Editing a minibinder against a bacterial CENP-V/GFA domain

The target was a bacterial protein containing a CENP-V/GFA domain, and the sequence used may represent just that domain. The site combined strands and loops, with aromatic side chains set among charged and polar ones. All structures and binding outcomes described here were computed, and none was measured.

Target sequence: MLRGACLCDRVSVEVAGPIEHQPEACHCKMCRKQSGHVLAAVNVRRDALAVGGEQHVRWYRSSDKVERGFCSACGSTLFWKPTIEGYEFTAVAMGLFDGPTGLHLSKHTFVGEKGDYYEITDGLPQSDSY

Starting binder, 68 residues: QFFGLSEEELRALVRRARREAPGAPPKELARRILRELMEGVHNQSAFEYFAERLEPLVEEAERRERRQ

A model of the two together, with the target as the first chain:
Amino acid sequence: MLRGACLCDRVSVEVAGPIEHQPEACHCKMCRKQSGHVLAAVNVRRDALAVGGEQHVRWYRSSDKVERGFCSACGSTLFWKPTIEGYEFTAVAMGLFDGPTGLHLSKHTFVGEKGDYYEITDGLPQSDSY
Amino acid sequence: QFFGLSEEELRALVRRARREAPGAPPKELARRILRELMEGVHNQSAFEYFAERLEPLVEEAERRERRQ
Repeated sequence: MLRGACLCDRVSVEVAGPIEHQPEACHCKMCRKQSGHVLAAVNVRRDALAVGGEQHVRWYRSSDKVERGFCSACGSTLFWKPTIEGYEFTAVAMGLFDGPTGLHLSKHTFVGEKGDYYEITDGLPQSDSY
Repeated sequence: QFFGLSEEELRALVRRARREAPGAPPKELARRILRELMEGVHNQSAFEYFAERLEPLVEEAERRERRQ
């Protein structure tokens, strides 16, 4: 079971059960603006995700198909959530987890929109888009 | 309904994708269509999730066109 919280602890997350995906780092401009750099997040089943302090989660609709969650008190990046019918996952920001996760970053996506201020040196797969 | 598309709308997308890639397998047609439908949804796992589900719909649409 993975557990974490935002910076101020008002919002908590728990992920029960197996994680079906490894984390991905998205370098697109929207993710960089949301997180302040890149967004490294893991897609988890919505029915396995328990959110405490839900009244402190604020959602920003960044497009007609995506909402982005953050803590209304401290601003911590929390979630990336497609609003497409039938999609069963929500992405949870890796930085929220307090203990060892047993997870590993698996790839870098949308590197065609990467910032100029850093290099990717970990040897993981990179794609410009999907 | 896949992405809120009517059956007629999906058939039109499939016909256009086939015109643009005459020899492509249904998997590639599905991915071409999906890139348009998922504009602004930047997540590879989400793309693969929907690509797997769109492919059989493309196959069925093309089978129906051939029965005419």

The starting binder met the target mainly through its third helix and the loop before it. From that loop, Val41 lay against target Lys65, Val66, Trp80 and Ile84, while from the helix, Ala46, Tyr49 and Phe50 gathered around target Tyr87. Each trial edited the best design so far, called the working design.

Trial 1 combined F3L, M38I and H42W. Binder Phe3, in the N-terminal loop, had touched target Lys65 and Ile84; Met38, in the second helix, had a backbone hydrogen bond to target Tyr130; and loop residue His42 had rested on target Cys28, Met30 and Phe110. Predicted affinity turned out lower, and the starting design stayed. The variant could not be placed reliably, so no particular edit could be blamed.

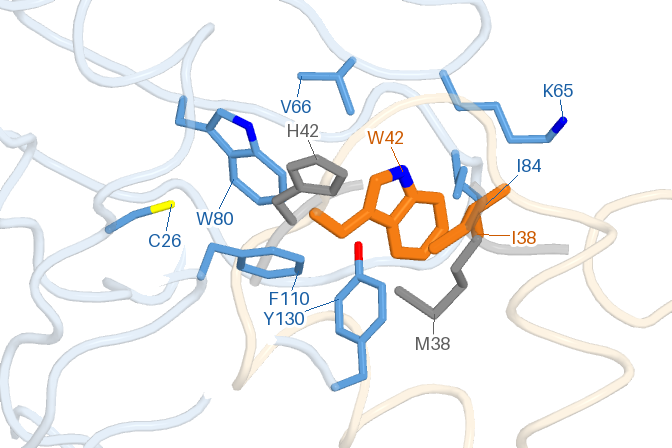
H42W and M38I near target Lys65, Ile84, Phe110 and Tyr130, with old side chains in gray, new ones in orange and target residues in blue. Throughout, dashed lines are the polar contacts of just the one model drawn; the description keeps to bonds found in a majority of the models.

Trial 2 made only H42P, replacing the binder histidine that lay against target Cys28, Met30 and Phe110. The variant was expected to bind less tightly than the working design and was set aside. No trustworthy pose emerged. Proline both removes the imidazole ring and restricts the backbone, and either change could have unsettled the loop.

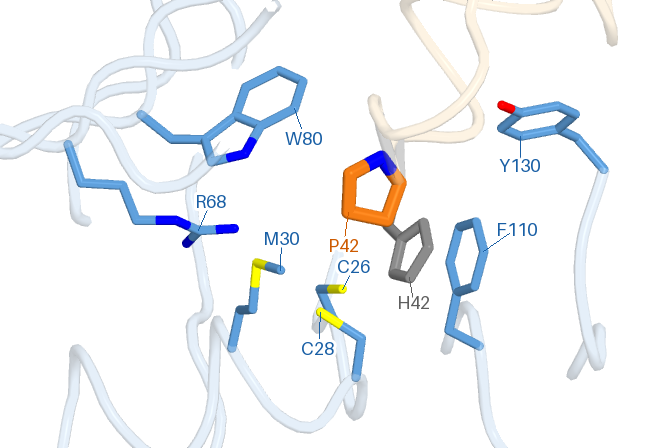
H42P beside target Cys28, Met30 and Phe110.

Trial 3 brought together F3M, V41F and N43Y. Binder Phe3 and Val41 had shared target Lys65 and Ile84, while binder Asn43, in the same loop as Val41, had touched target Trp80 and hydrogen-bonded to the target's own Asn43. The computed change in binding was a decrease, and the edits were dropped. The binder's position was uncertain; added aromatic bulk may have crowded the loop, but the edits were not separated.

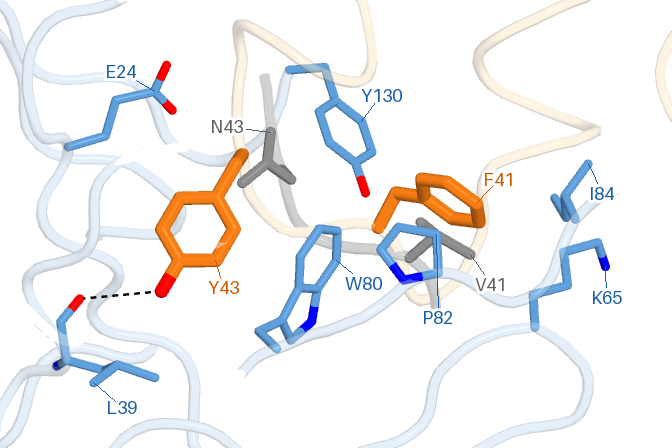
V41F and N43Y near target Lys65, Trp80, Pro82 and Ile84.

Trial 4 made S45Q early in the binder's third helix, where serine had hydrogen-bonded to target Glu24. With this edit, the binder was predicted to outbind the working design, and it took that role. Gln45 kept the bond to target Glu24, packed against that residue and His21, and added hydrogen bonds to target Asn43 and the Gln22 backbone. Its longer side chain, with an amide that both donates and accepts, probably reached partners that serine could not.

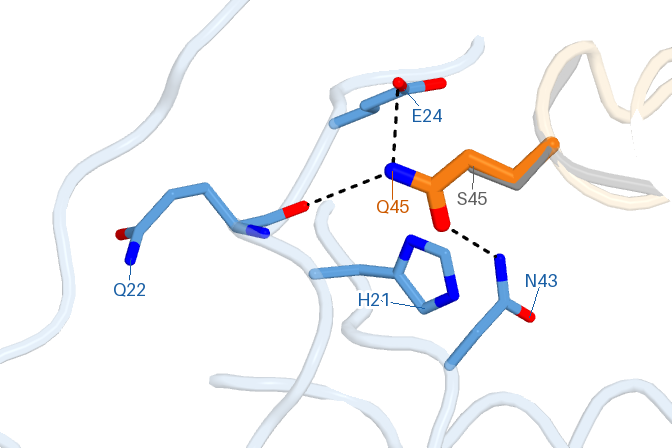
S45Q among target His21, Gln22, Glu24 and Asn43.

Trial 5 tested F3L by itself, exchanging the binder ring that touched target Lys65 and Ile84. The modelled grip loosened, and the edit was not kept. Leu3 still met target Ile84 but lost Lys65, suggesting that in this pose the smaller side chain covered the patch less well.

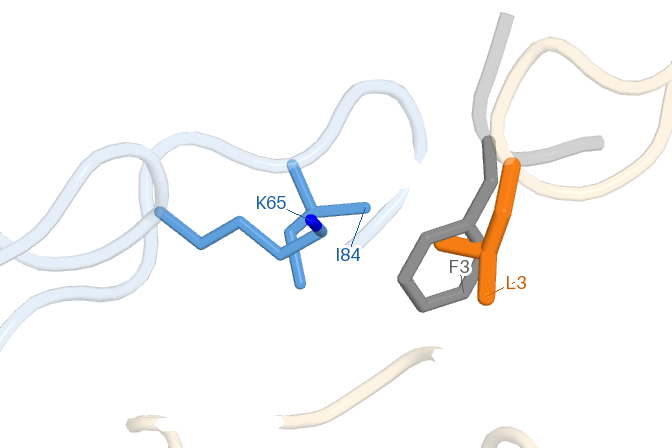
F3L beside target Lys65 and Ile84.

Trial 6 made Q44M at the start of the binder's third helix, where glutamine had leaned on target Tyr130. Predicted affinity was essentially unchanged, so the working design stood. Met44 touched target Thr109 as well as Tyr130, and binder Arg35 also reached that tyrosine, but the extra contact brought no evident benefit.

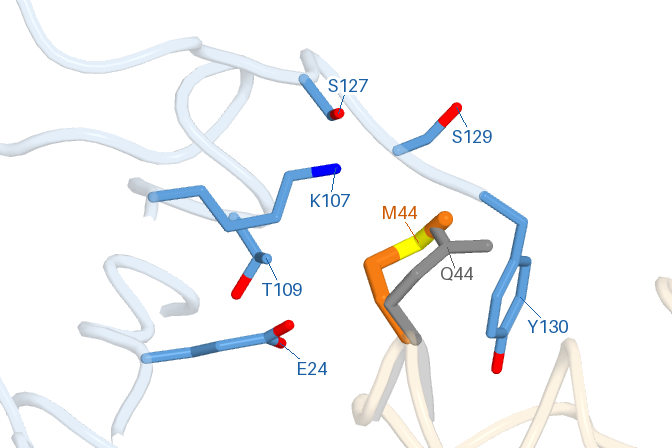
Q44M near target Lys107, Thr109 and Tyr130.

Trial 7 made G40V at a binder loop glycine that had only grazed target Met30, Ser63 and Val66. This variant was expected to bind far less tightly than the working design and was discarded. It had no dependable pose. The loop may need a backbone conformation that glycine adopts easily, or there may be little room for a side chain.

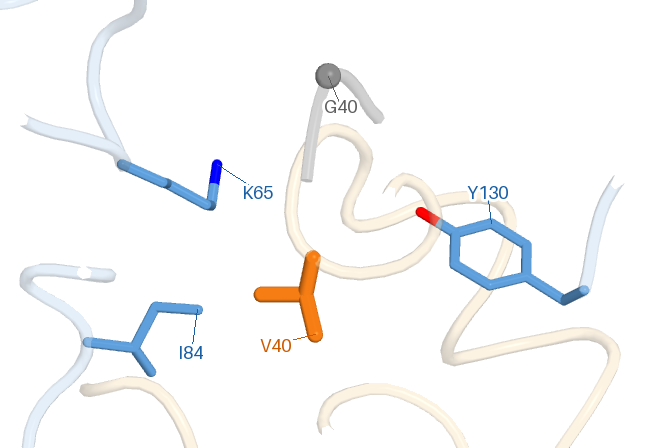
G40V, with the variant laid onto the earlier design's pose, near target Lys65, Ile84 and Tyr130.

Trial 8 made Q1E at the binder's N-terminus, which had no lasting contact with the target. The computation showed no appreciable change in binding, and the edit was not adopted. Glu1 found no steady partner either, which probably explains why its charge mattered so little.

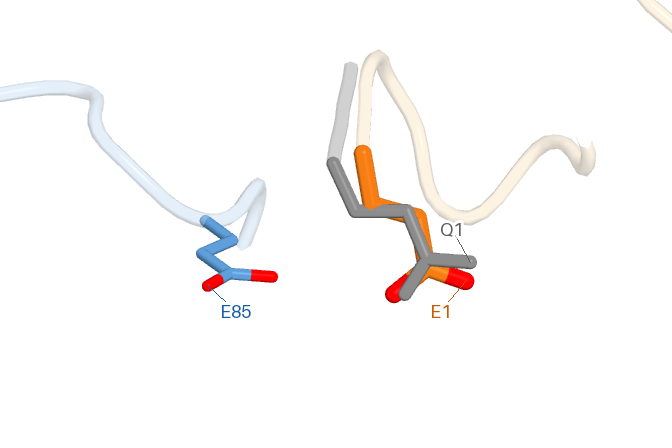
Q1E shown with target Glu85.

Trial 9 combined F3T, G40A and N43L. Binder Phe3 had covered target Lys65 and Ile84, Gly40 had skimmed the surface, and binder Asn43 had engaged target Asn43 and Trp80. With these edits, the binder was predicted to fall far short of the working design, which was retained. No reliable placement was found. Losing the glycine's flexibility or the asparagine's hydrogen bond could have mattered, as could losing the phenyl ring.

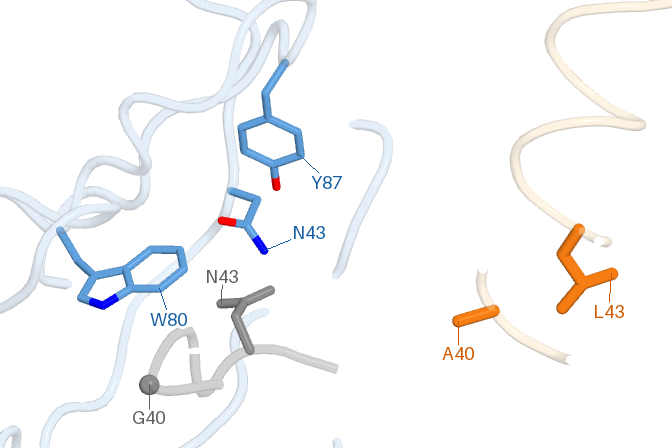
N43L and G40A, with the variant laid onto the earlier design's pose, near target Asn43, Trp80 and Tyr87.

Trial 10 made Q44S, shortening the binder side chain that lay against target Tyr130. The modelled grip tightened, and this became the working design. Ser44 still touched Tyr130, and now hydrogen-bonded to its backbone and to target Lys107. Since methionine had made little difference here, the gain plausibly came from a compact hydroxyl fitting among the polar groups at the target's C-terminal end.

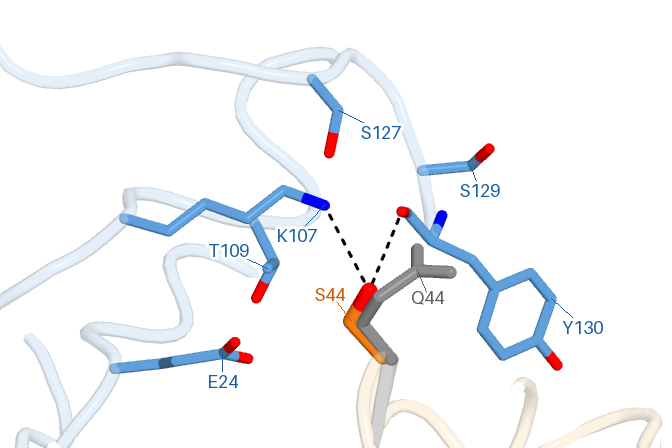
Q44S near target Glu24, Lys107 and Tyr130.

Trial 11 made F50Y in the binder's third helix, where phenylalanine had packed against target Ile84 and Tyr87. Predicted affinity came out about the same, and the edit was not carried forward. Tyr50 lay against target Tyr87 and Phe89 and hydrogen-bonded to the side chain and backbone of Glu88. Other contacts came and went: binder Val41, for example, gained target Pro82 but lost Val66. The gains and losses may have balanced.

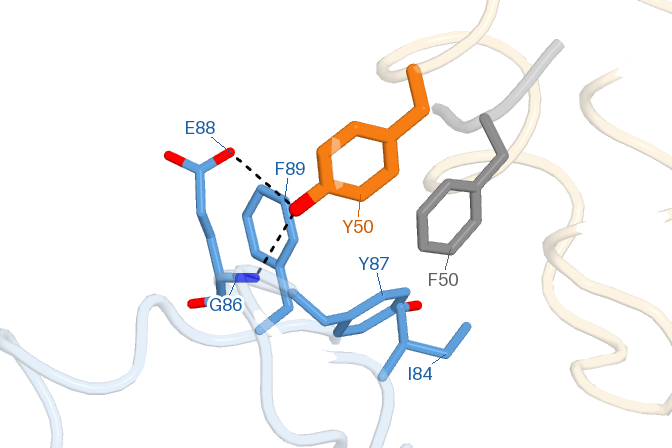
F50Y beside target Ile84, Tyr87, Glu88 and Phe89.

Trial 12 combined V41I, S44N and Q45S. Binder Val41 had sat in the patch around target Trp80 and Ile84, Ser44 had bonded to target Lys107 and Tyr130, and Gln45 to target Gln22, Glu24 and Asn43. The variant was expected to bind much less tightly and was dropped. Ile41 lost target Ile84, Asn44 traded its predecessor's hydrogen bonds for bonding to target Glu24, and Ser45 no longer bonded to target Gln22 or Asn43. Undoing both earlier gains probably contributed, though each edit's share was unknown.

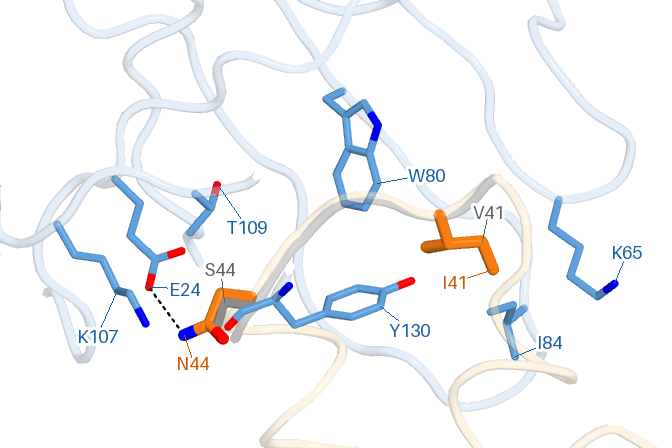
V41I and S44N near target Glu24, Trp80, Ile84, Lys107 and Tyr130.

Trial 13 made N43W at the binder loop asparagine that bonded to target Asn43 and touched Trp80. The computed change in binding was a large decrease, so asparagine stayed. Yet the tryptophan kept both interactions and reached target Cys26, Ala41 and Ala91. Binder Gly40 gained a backbone hydrogen bond to target Ser63, while binder Leu37 lost its own to target Lys65. These contacts did not explain so large a drop, although the bulky ring may have strained the loop.

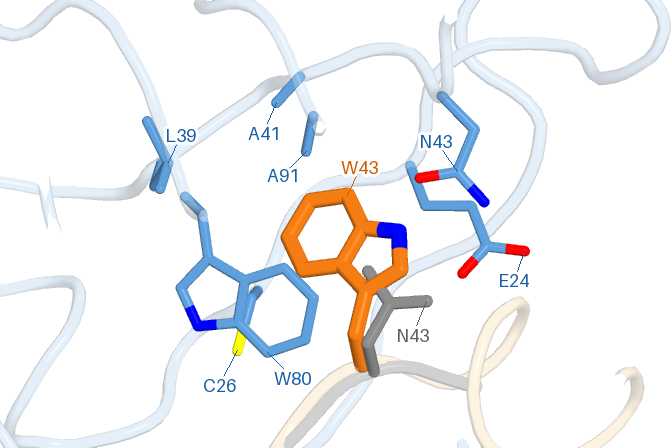
N43W among target Cys26, Ala41, Asn43, Trp80 and Ala91.

Trial 14 combined F3L, A46I and F50Y. Binder Phe3 had touched target Lys65 and Ile84; in the third helix, Ala46 had touched target Tyr87, and Phe50 both Ile84 and Tyr87. The modelled grip tightened, and all three edits entered the working design. The pose shifted, bringing Leu3 onto target Tyr87 and Ile46 against target Asn43, Tyr87 and Phe89, with Tyr50 hydrogen-bonded to target Glu88. Binder Val41 gained target Pro82 and Tyr87 and left Val66, while it and binder Met38 lost their backbone bonds to target Tyr130. Fuller packing around Tyr87 was a plausible cause. Singly, F3L had hurt and F50Y had been neutral, but A46I was never tried alone, so the credit belonged to the combination.

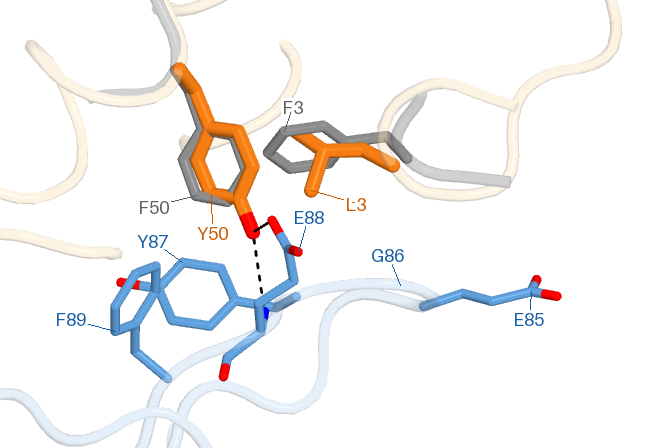
F50Y and F3L, with the old binder laid onto the new pose, near target Tyr87, Glu88 and Phe89.

Trial 15 made M38W in the binder's second helix, where methionine now only brushed target Ile84 and Tyr87. Predicted affinity turned out far lower, and the edit was discarded. Trp38 packed against both residues, but binder Leu3 and Val41 lost target Tyr87, and binder Tyr49 lost its bond to target Glu88. Although binder Tyr50 gained target Phe89, the indole seemed to have made room for itself at its neighbours' expense.

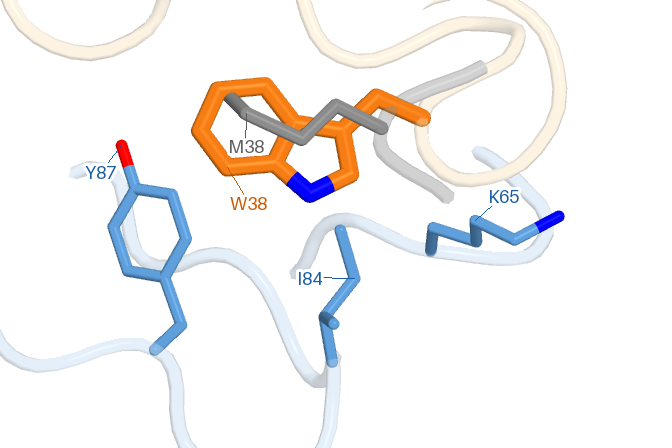
M38W near target Lys65, Ile84 and Tyr87.

Trial 16 combined L3Y, S44I and I46L. Binder Leu3 had rested on target Tyr87, Ser44 on target Tyr130, and Ile46 on target Asn43, Tyr87 and Phe89. The variant was expected to bind far less tightly than the working design and was not kept. Tyr3 moved to target Ile84, Ile44 spread over target Thr109, Phe110, Ser129 and Tyr130, and Leu46 kept the same partners. Binder Met38 and Phe47 picked up target Tyr130 as Val41 lost target Tyr87. Together, the edits may have drawn the binder away from its fit around Tyr87.

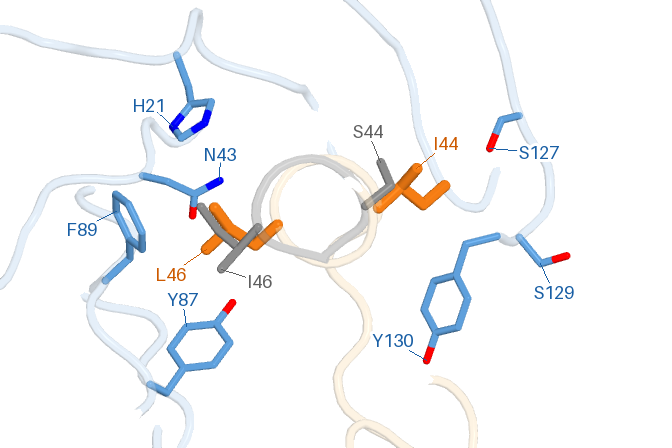
S44I and I46L near target Asn43, Tyr87, Phe89, Ser129 and Tyr130.

Trial 17 made Y49F in the binder's third helix, where tyrosine had hydrogen-bonded to target Arg45 and Glu88 and packed against Phe89. Computed binding decreased sharply, so tyrosine was retained. Phe49 held no persistent contact, and packing was also lost between binder Leu3 and target Tyr87 and between binder Tyr50 and target Glu88. Since only a hydroxyl had been removed, its hydrogen bonds probably anchored this part of the helix.

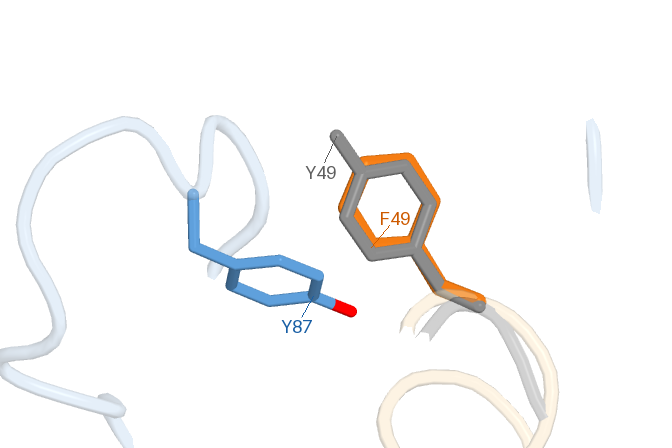
Y49F, with the old binder laid onto the new pose, beside target Tyr87.

The best design overall came from trial 14 and carried F3L, Q44S, S45Q, A46I and F50Y. It was predicted to bind far better than the starting design, with a confidently modelled interface.

Final binder: QFLGLSEEELRALVRRARREAPGAPPKELARRILRELMEGVHNSQIFEYYAERLEPLVEEAERRERRQ

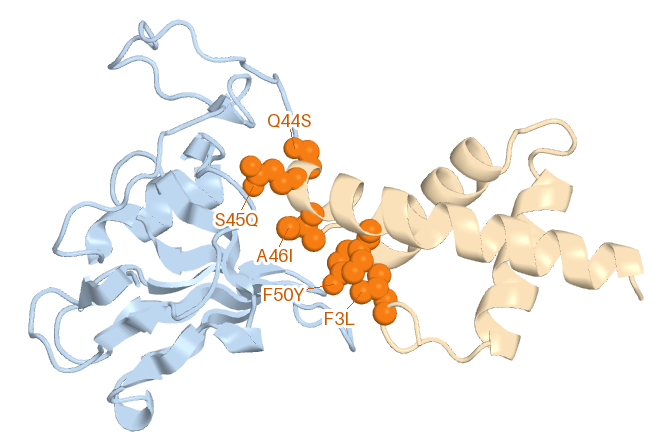
The whole final complex, with the target in pale blue, the binder in pale orange and the side chains that differ from the start as orange spheres.

Against this target, the predictions favored a closely fitting loop followed by a helix that mixed polar and hydrophobic contacts. In the binder's loop, that meant glycine at 40, valine at 41 against target Trp80 and Ile84, histidine at 42 against target Phe110, and asparagine at 43 paired with target Asn43. In the helix, they favored a small serine at 44 beside target Tyr130, although its hydrogen bonds did not persist in the final pose, and a long polar glutamine at 45 reaching target Gln22, Glu24 and Asn43. Binder Tyr49 needed its hydroxyl for target Arg45 and Glu88, while binder Leu3, Ile46 and Tyr50 were favored as a set around target Tyr87. The predictions argued against valine at 40, proline at 42, phenylalanine at 49, and tryptophan at 38 or 43, where touching more of the target came with much weaker computed binding.